# Sequence variants of a minibinder against a Cyanophyceae L,D-transpeptidase

The target is an L,D-transpeptidase from Cyanophyceae, possibly a single domain of it.

Target sequence: MARAIYTLKQSDQRWIQVDLSEQNLIAWEGNKPVYAVTISSGKRSTPTLVGTFKVQTKHRKTRMRGPGYNVPNVPHTMYYYRGYAIHGAYWHKKFGTPVSHGCVNVAPNHAKWIFEWASVGTPVIVKK

Starting minibinder sequence: MSYKVKLIVELEGEIVRMRADVPEEVRELAKEKGGLDGFLRVRFSFPDGDEEVRGVVMIFDDGDVKIAAITDDAEPLAEKLKDFEVEVEE

Here is the predicted structure of the unmutated complex.
Amino acid sequence: MARAIYTLKQSDQRWIQVDLSEQNLIAWEGNKPVYAVTISSGKRSTPTLVGTFKVQTKHRKTRMRGPGYNVPNVPHTMYYYRGYAIHGAYWHKKFGTPVSHGCVNVAPNHAKWIFEWASVGTPVIVKK
Amino acid sequence: MSYKVKLIVELEGEIVRMRADVPEEVRELAKEKGGLDGFLRVRFSFPDGDEEVRGVVMIFDDGDVKIAAITDDAEPLAEKLKDFEVEVEE
């Protein structure tokens, strides 16, 4: 983890850092932070997975289904590992508290900014 | 010992931006105490009706400042922070 962050900070790449203990997301360009936002990650029973990932697909709107949820028109969704995504969440305002089913919830206006800034292949580092 | 950093909060459309004239002493503290993240964290919380506006001001070792807040409403956040000053301790 620390070596991956070091390497990214020495590069010119855009990359996303999610800090689960602080409940925030930082958008980086190399070693320069360009955006920061409070997020809501997975609750204890459905935790957000720590690791090194990359944006796989991007959807301006999508339906998200899973055990105990079926949410239409989820805005600005970026899947980065299996069913885990960074996305807008219009149905709650509990950012700063881990309440999700494992995805990284972002307030809709911030999700739009991150979505427009990131590309498929953008590294996503999820750390504790 | 503590240092005061006055934050200038600006709206850029629906996005809250911050800038500050960060003292050299605070920039050095960010280098010393920022760890792998490379920045100091200053937490804040304001009551807003039945809700709480919470966030973190991030002060980087180059004097750059960012905010991570728990609201999707930029104008109310900017209004609450228009005269915001953070205190950074050694």

All structures and outcomes are computed rather than measured, with each mutation judged from a prediction of the complex.

## The sheet face and the loop after strand 6

The first mutant combines F60L and A68E, and ranks lower than the starting binder, which remains the working design. Binder F60, on strand 5, rests against target W28 and P33, while binder A68, on strand 6, meets target A36 and V37 and makes a backbone hydrogen bond to target T38. The mutant has no reliable modelled pose. Either a lost aromatic ring or a charge in a tight nonpolar site could be responsible.

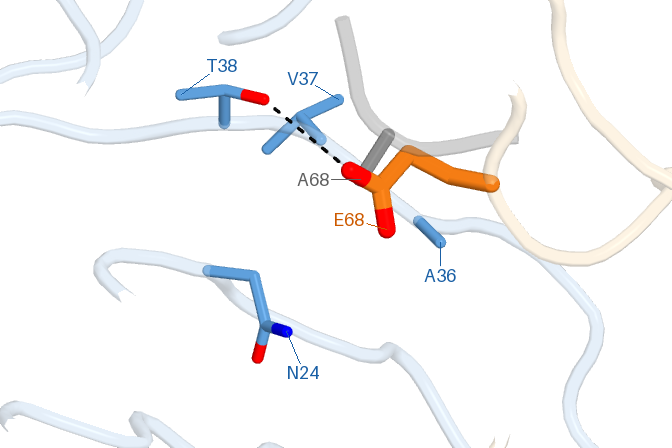
A68E beside target N24, A36, V37 and T38, with the old side chain in gray, the new one in orange and target residues in blue. Throughout, dashed lines are the polar contacts of just the one model drawn; a bond that most other predictions lack is treated as absent in the text.

With K66L, the design is expected to be a weaker binder and is set aside. The original lysine, on strand 6, lies against target P33 and V34. Leucine would ordinarily suit such nonpolar neighbours, yet the mutant cannot be placed with confidence, and the contacts do not explain the result.

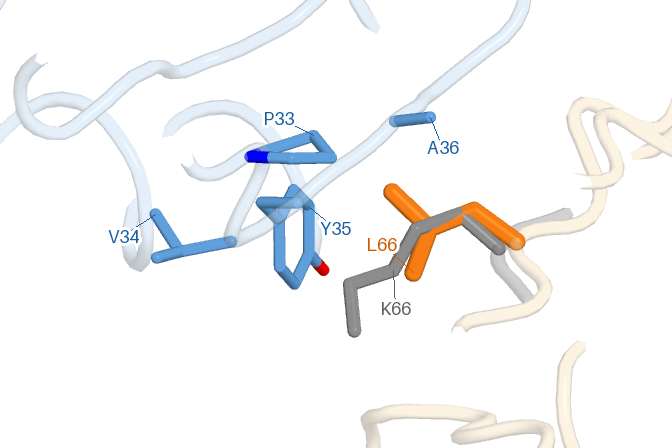
K66L beside target P33, V34, Y35 and A36.

D72L reduces predicted binding. From the loop after strand 6, binder D72 forms a salt bridge with target K93, touches target A107 and makes a backbone hydrogen bond to target N109. Leucine has a similar branched shape but no charge, so loss of the salt bridge is a plausible cause, although the mutant's pose is uncertain.

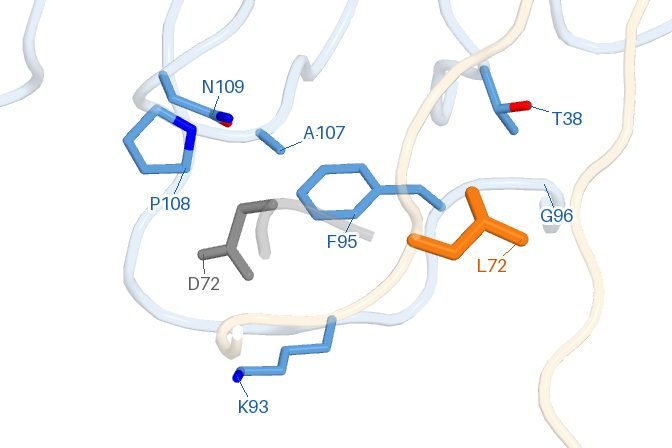
D72L, overlaid on the earlier design's pose, near target K93, A107 and N109.

The double mutant I70W and D72W is less likely to bind, by the model. Binder I70 normally sits against target T38 and F95, and no dependable arrangement emerges with the tryptophans. Two large rings may crowd the loop, and the charge partner of target K93 is again missing, but the effects cannot be separated.

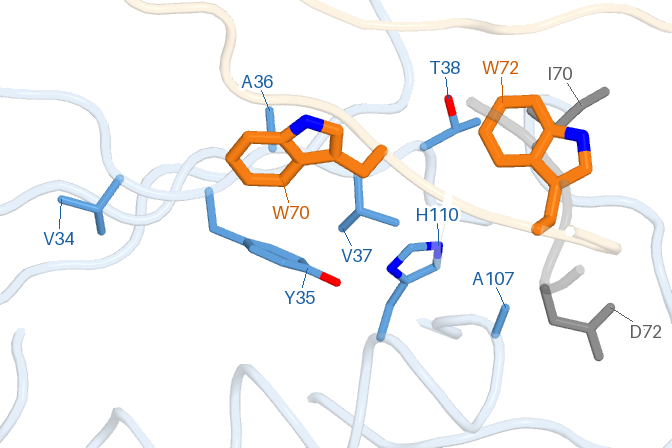
I70W and D72W, overlaid on the earlier design's pose, near target V34 to T38, A107 and H110.

F60L alone is predicted to destabilize the complex, so this mutation is unfavorable even without A68E. The leucine's contacts are unresolved. It preserves hydrophobic character but probably cannot replace the broad, flat surface that phenylalanine offers to target W28 and P33.

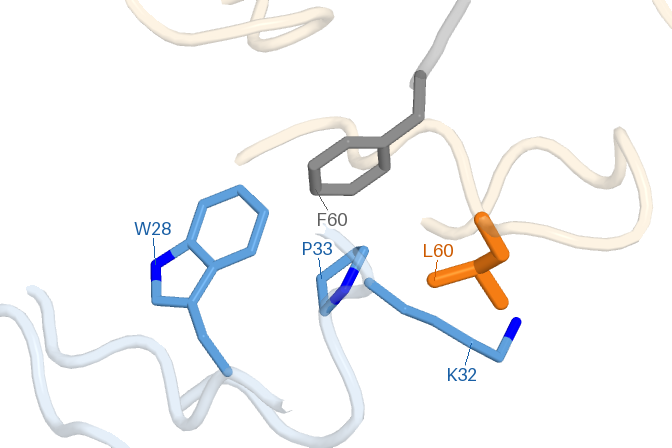
F60L, overlaid on the earlier design's pose, beside target W28, K32 and P33.

Pairing R54K with D72Y gives a mutant that ranks lower, leaving the starting sequence as the working design. Binder R54, on strand 5, only grazes target T38 and T97, and lysine retains its charge. Tyrosine, which cannot form the salt bridge to target K93, is the likelier cause, though neither mutation is isolated and the pose is unreliable.

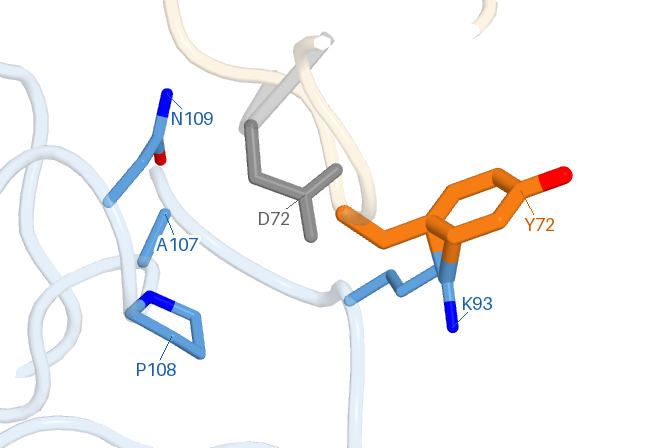
D72Y near target K93, A107, P108 and N109.

## Strand 6 and the neighbouring strands

D64T improves predicted binding and enters the working design. The aspartate on strand 6 only brushes target P33, whereas threonine packs against it, plausibly because an uncharged side chain with a methyl group better suits the proline ring. Elsewhere, binder I70 loses its contact with target F95.

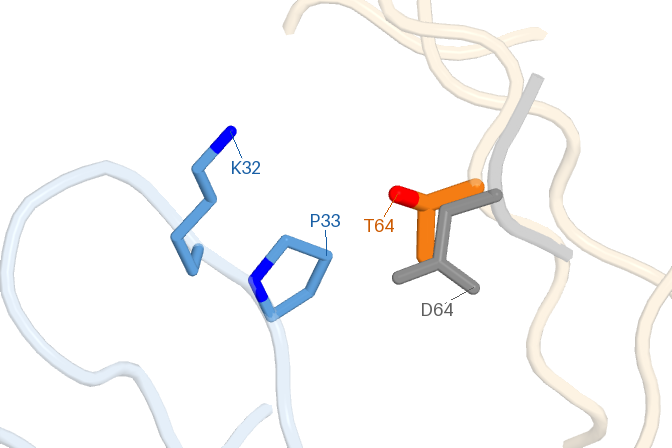
D64T beside target K32 and P33.

The A68V mutant is expected to be a much weaker binder. Alanine fits against target A36 and V37, where the chains come close enough for a backbone hydrogen bond to target T38. No trustworthy pose is found with valine, whose extra methyl groups may force the chains apart.

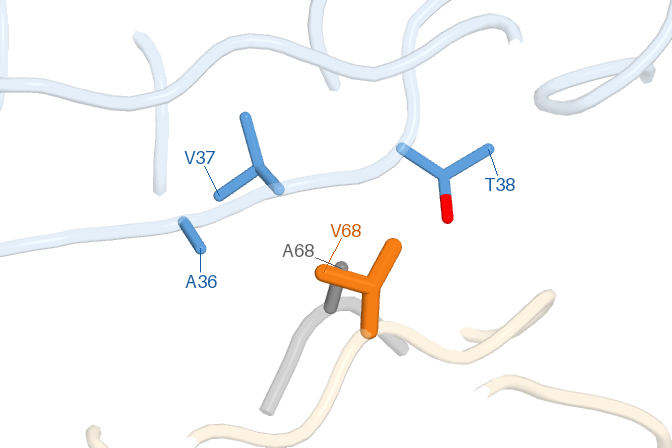
A68V beside target A36, V37 and T38.

Together, R17P and M58R greatly reduce predicted binding. Binder R17, on strand 3, has only marginal contact with target V34 and W113, while binder M58, on strand 5, covers target N24, I26 and A36. The mutant's placement is uncertain, and either mutation could contribute: proline tends to disrupt a strand, and arginine brings charge to a largely nonpolar patch.

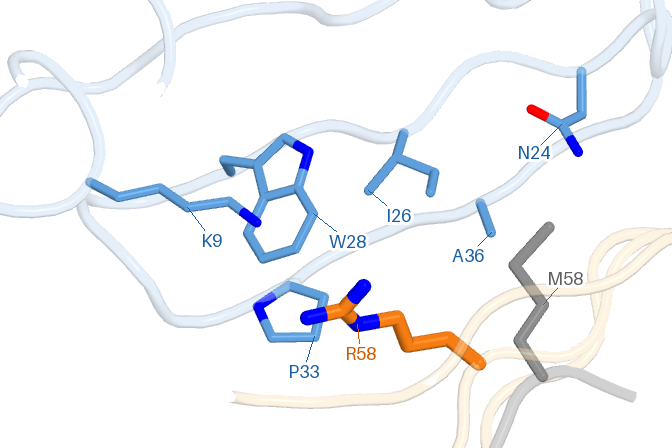
M58R, overlaid on the earlier design's pose, near target N24, I26, W28 and A36.

A mutant carrying F60I and A69G ranks far lower. It gives up the aromatic ring facing target W28 and P33, along with the methyl group of binder A69, a residue in light contact with target T38. Poorer packing and a more flexible strand 6 are both possible, but there is no reliable pose to check them against.

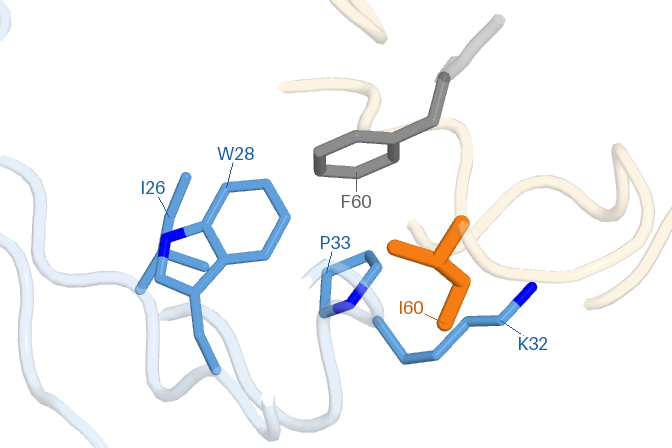
F60I, overlaid on the earlier design's pose, beside target I26, W28, K32 and P33.

A68N makes the design far less likely to bind, by the model, so alanine stays. Like valine, asparagine yields no convincing complex. That both a polar and a nonpolar replacement fare so poorly suggests that space beside target A36 and V37 is the main constraint.

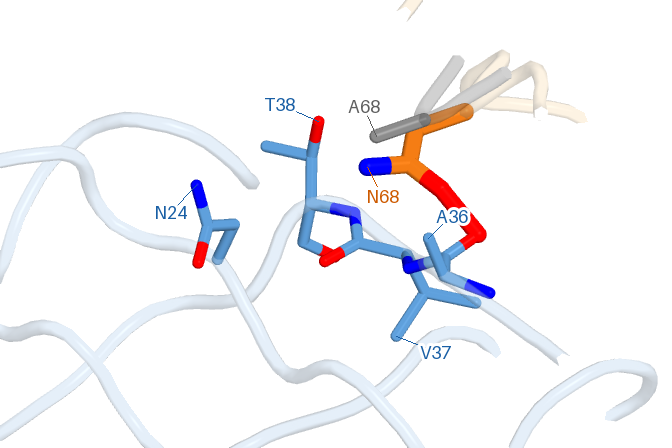
A68N beside target N24, A36, V37 and T38.

## Position 67, the loops and strand 5

The combination of D37S and I67L is predicted to destabilize the complex severely and is not kept. Binder D37, in a loop, forms a salt bridge with target K127 while lying near the like charge of target D19. Binder I67, on strand 6, hardly reaches target A36. Serine may cost more in attraction than it saves in repulsion, but the mutant's contacts cannot be assigned.

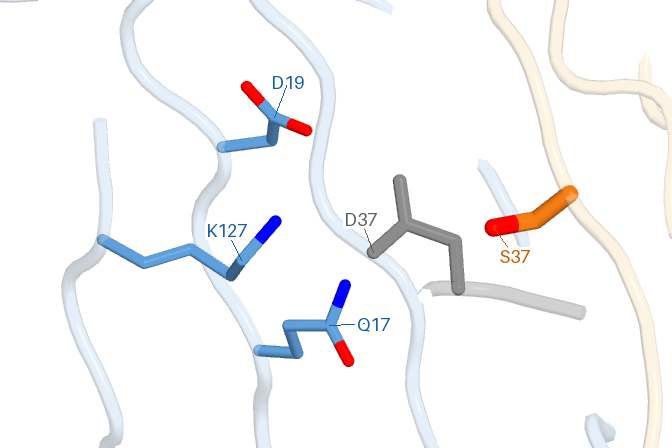
D37S, overlaid on the earlier design's pose, near target Q17, D19 and K127.

When I67L is paired with I70T, predicted binding is greatly improved, and both mutations join the working design. Binder L67 touches target A36 as lightly as isoleucine does. Position 70 exchanges its contact with target T38 for one with target F95, and binder D72 regains contact with target A107. The smaller threonine may let the loop settle more closely, although neither mutation is tested alone. Since I67L is tolerated here, D37S becomes the likelier liability in the preceding mutant.

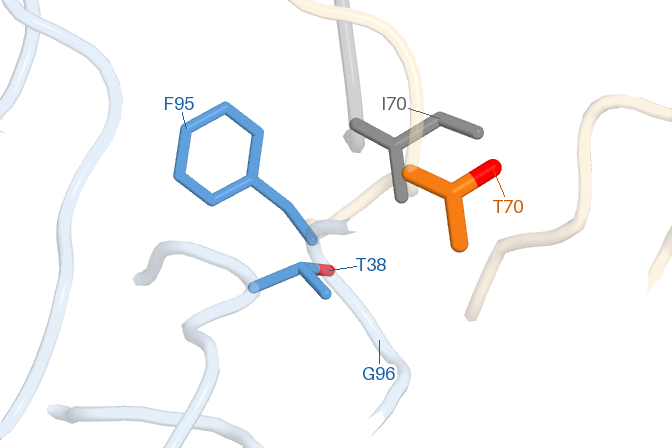
I70T beside target T38, F95 and G96.

The M58Y mutant ranks far lower, and methionine is retained. Tyrosine keeps the contacts with target N24 and A36 and adds a hydrogen bond to the former, but no longer reaches target I26. Binder T64 and K66 also lose target P33. Binder A68 gains contact with target A36, and binder D72 a backbone hydrogen bond to target N109, evidently without compensating. The rigid ring may shift the sheet where flexible methionine conforms to the surface.

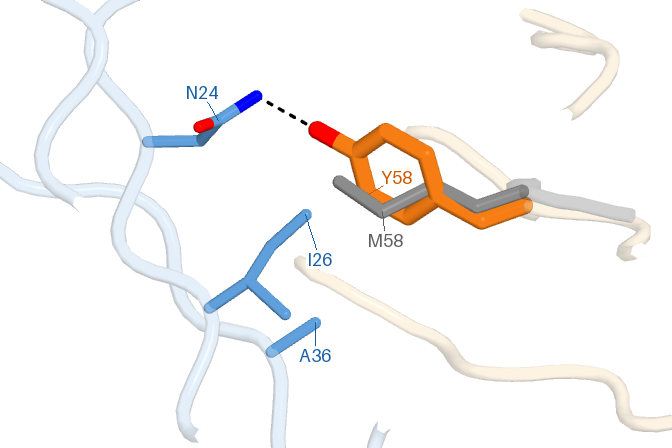
M58Y beside target N24, I26 and A36.

## Strand 3 and its preceding loop

I15F leaves predicted binding essentially unchanged and is not carried forward. Isoleucine, on strand 3, contacts target Y35, H110 and W113, whereas phenylalanine keeps the first two and trades target W113 for N109. The larger side chain appears to redistribute packing without a net benefit.

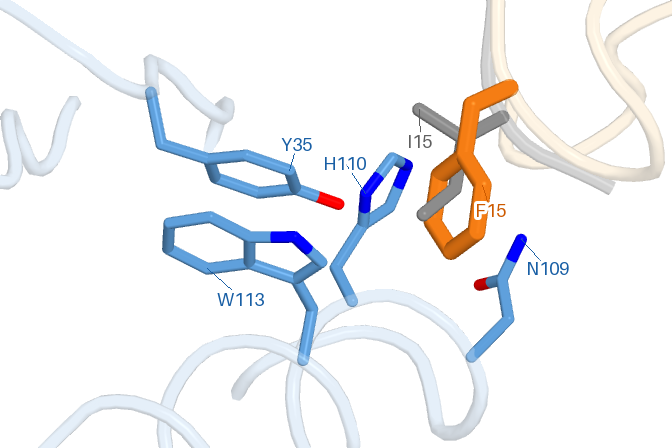
I15F among target Y35, N109, H110 and W113.

With E14D, the mutant is expected to be a stronger binder and becomes the working design. This loop position keeps its backbone hydrogen bond to target N109 and now also packs against that residue. The charge is the same, so the gain probably reflects a closer fit of the shorter side chain against the target helix.

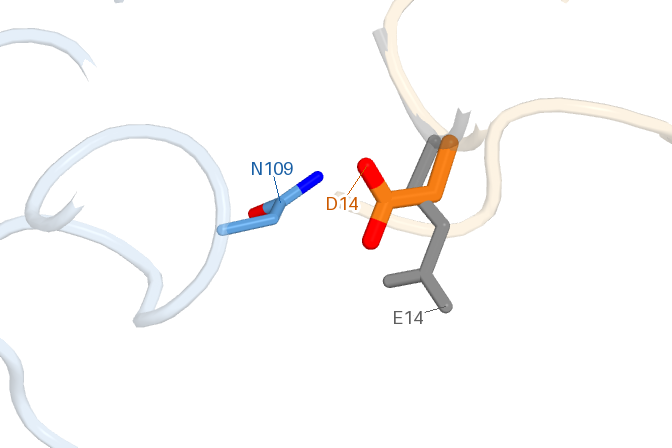
E14D beside target N109.

## The sheet face and positions outside the interface

M18V and K66L together are predicted to stabilize the complex, and both are adopted. Binder position 18, on strand 3, makes no consistent target contact as either residue. Binder L66 keeps the lysine's contacts with target P33, V34 and A36 and adds target Y35. Binder I15 gains contact with target N109, binder A68 meets target A36, and binder R17 forms a hydrogen bond to the backbone of target V34. Meanwhile, binder L36 leaves target A2, and binder L36 and D37 lose their backbone hydrogen bonds to target K9.

K66L alone ranks lower in the starting sequence, so leucine's suitability for this nonpolar stretch cannot be the whole explanation. Its effect may depend on V18, which favors strand structure, or on the other mutations adopted in between.

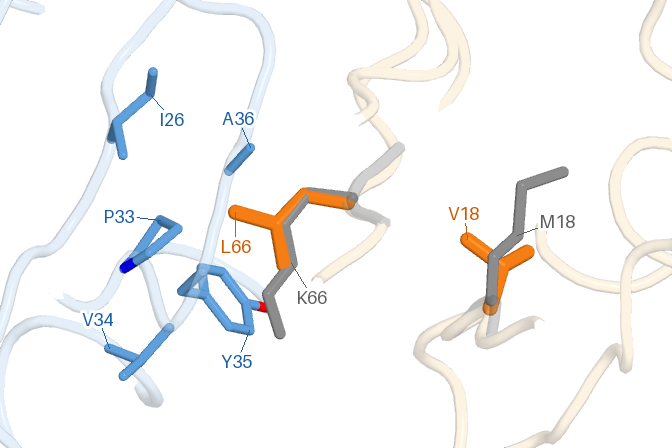
K66L and M18V, shown with target I26, P33, V34, Y35 and A36.

F60Y makes the design less likely to bind, by the model, and phenylalanine stays. Tyrosine still lies against target W28 and P33, but binder D37 loses its salt bridge to target K127, binder F39 leaves target I26, and binder M58 leaves target N24. Accommodating the hydroxyl group may displace this side of the interface.

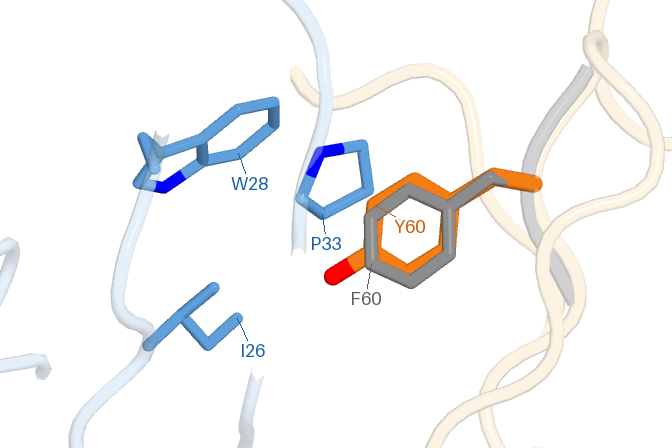
F60Y beside target I26, W28 and P33.

The A74P mutant ranks about level with the working design and is not adopted. Position 74 lies in the binder's second helix, where neither alanine nor proline contacts the target consistently, in keeping with the neutral result.

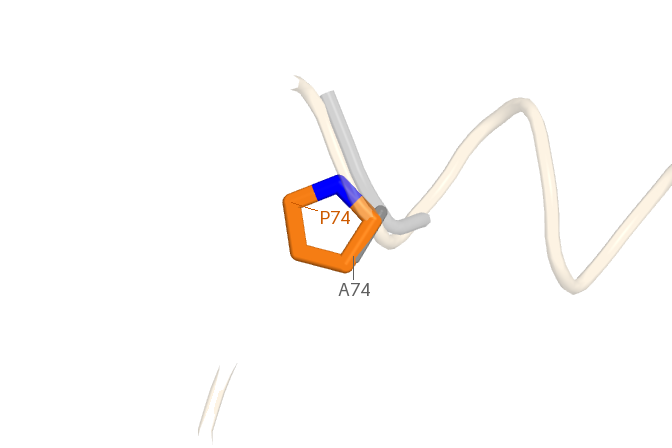
A74P, with no target residue close enough to be drawn.

## The resulting interface

The best design overall carries E14D, M18V, D64T, K66L, I67L and I70T. It ranks far higher than the start, and its interface is predicted with confidence.

Final minibinder sequence: MSYKVKLIVELEGDIVRVRADVPEEVRELAKEKGGLDGFLRVRFSFPDGDEEVRGVVMIFDDGTVLLAATTDDAEPLAEKLKDFEVEVEE

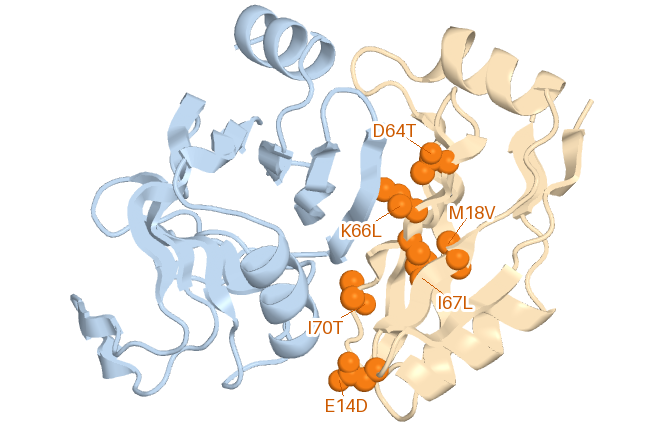
The whole final complex, with the target in pale blue, the binder in pale orange and side chains that differ from the start as orange spheres.

## What the predictions favor against this target

The predictions favor a closely fitted, mostly nonpolar sheet face over the target strands bearing N24, I26, W28 and P33 to T38. Among the residues tried, the binder does best with flexible methionine at 58, phenylalanine at 60 and small alanine at 68, next to the backbone hydrogen bond from binder A69 to target T38. Threonine at 64 extends the packing at target P33. Leucine at 66 covers target P33 to A36, but is favored only in the later background that includes V18.

Around this face, the predictions favor compact loop residues and paired charges. Aspartate at binder position 14 fits target N109, while position 15 accepts either isoleucine or phenylalanine. Threonine at 70, introduced with L67, meets target F95. Binder D72 and D37 pair with target K93 and K127, respectively. Binder R41 pairs with target D19 and E22, and binder R43 with target E22, though neither arginine is varied.

The predictions disfavor enlarging binder position 68, replacing F60 with an aliphatic residue or tyrosine, placing tyrosine at 58, and exchanging D72 for a hydrophobic or aromatic residue. R17P, D37S, M58R, A69G and I70W also warrant caution, although each appears only in a double mutant.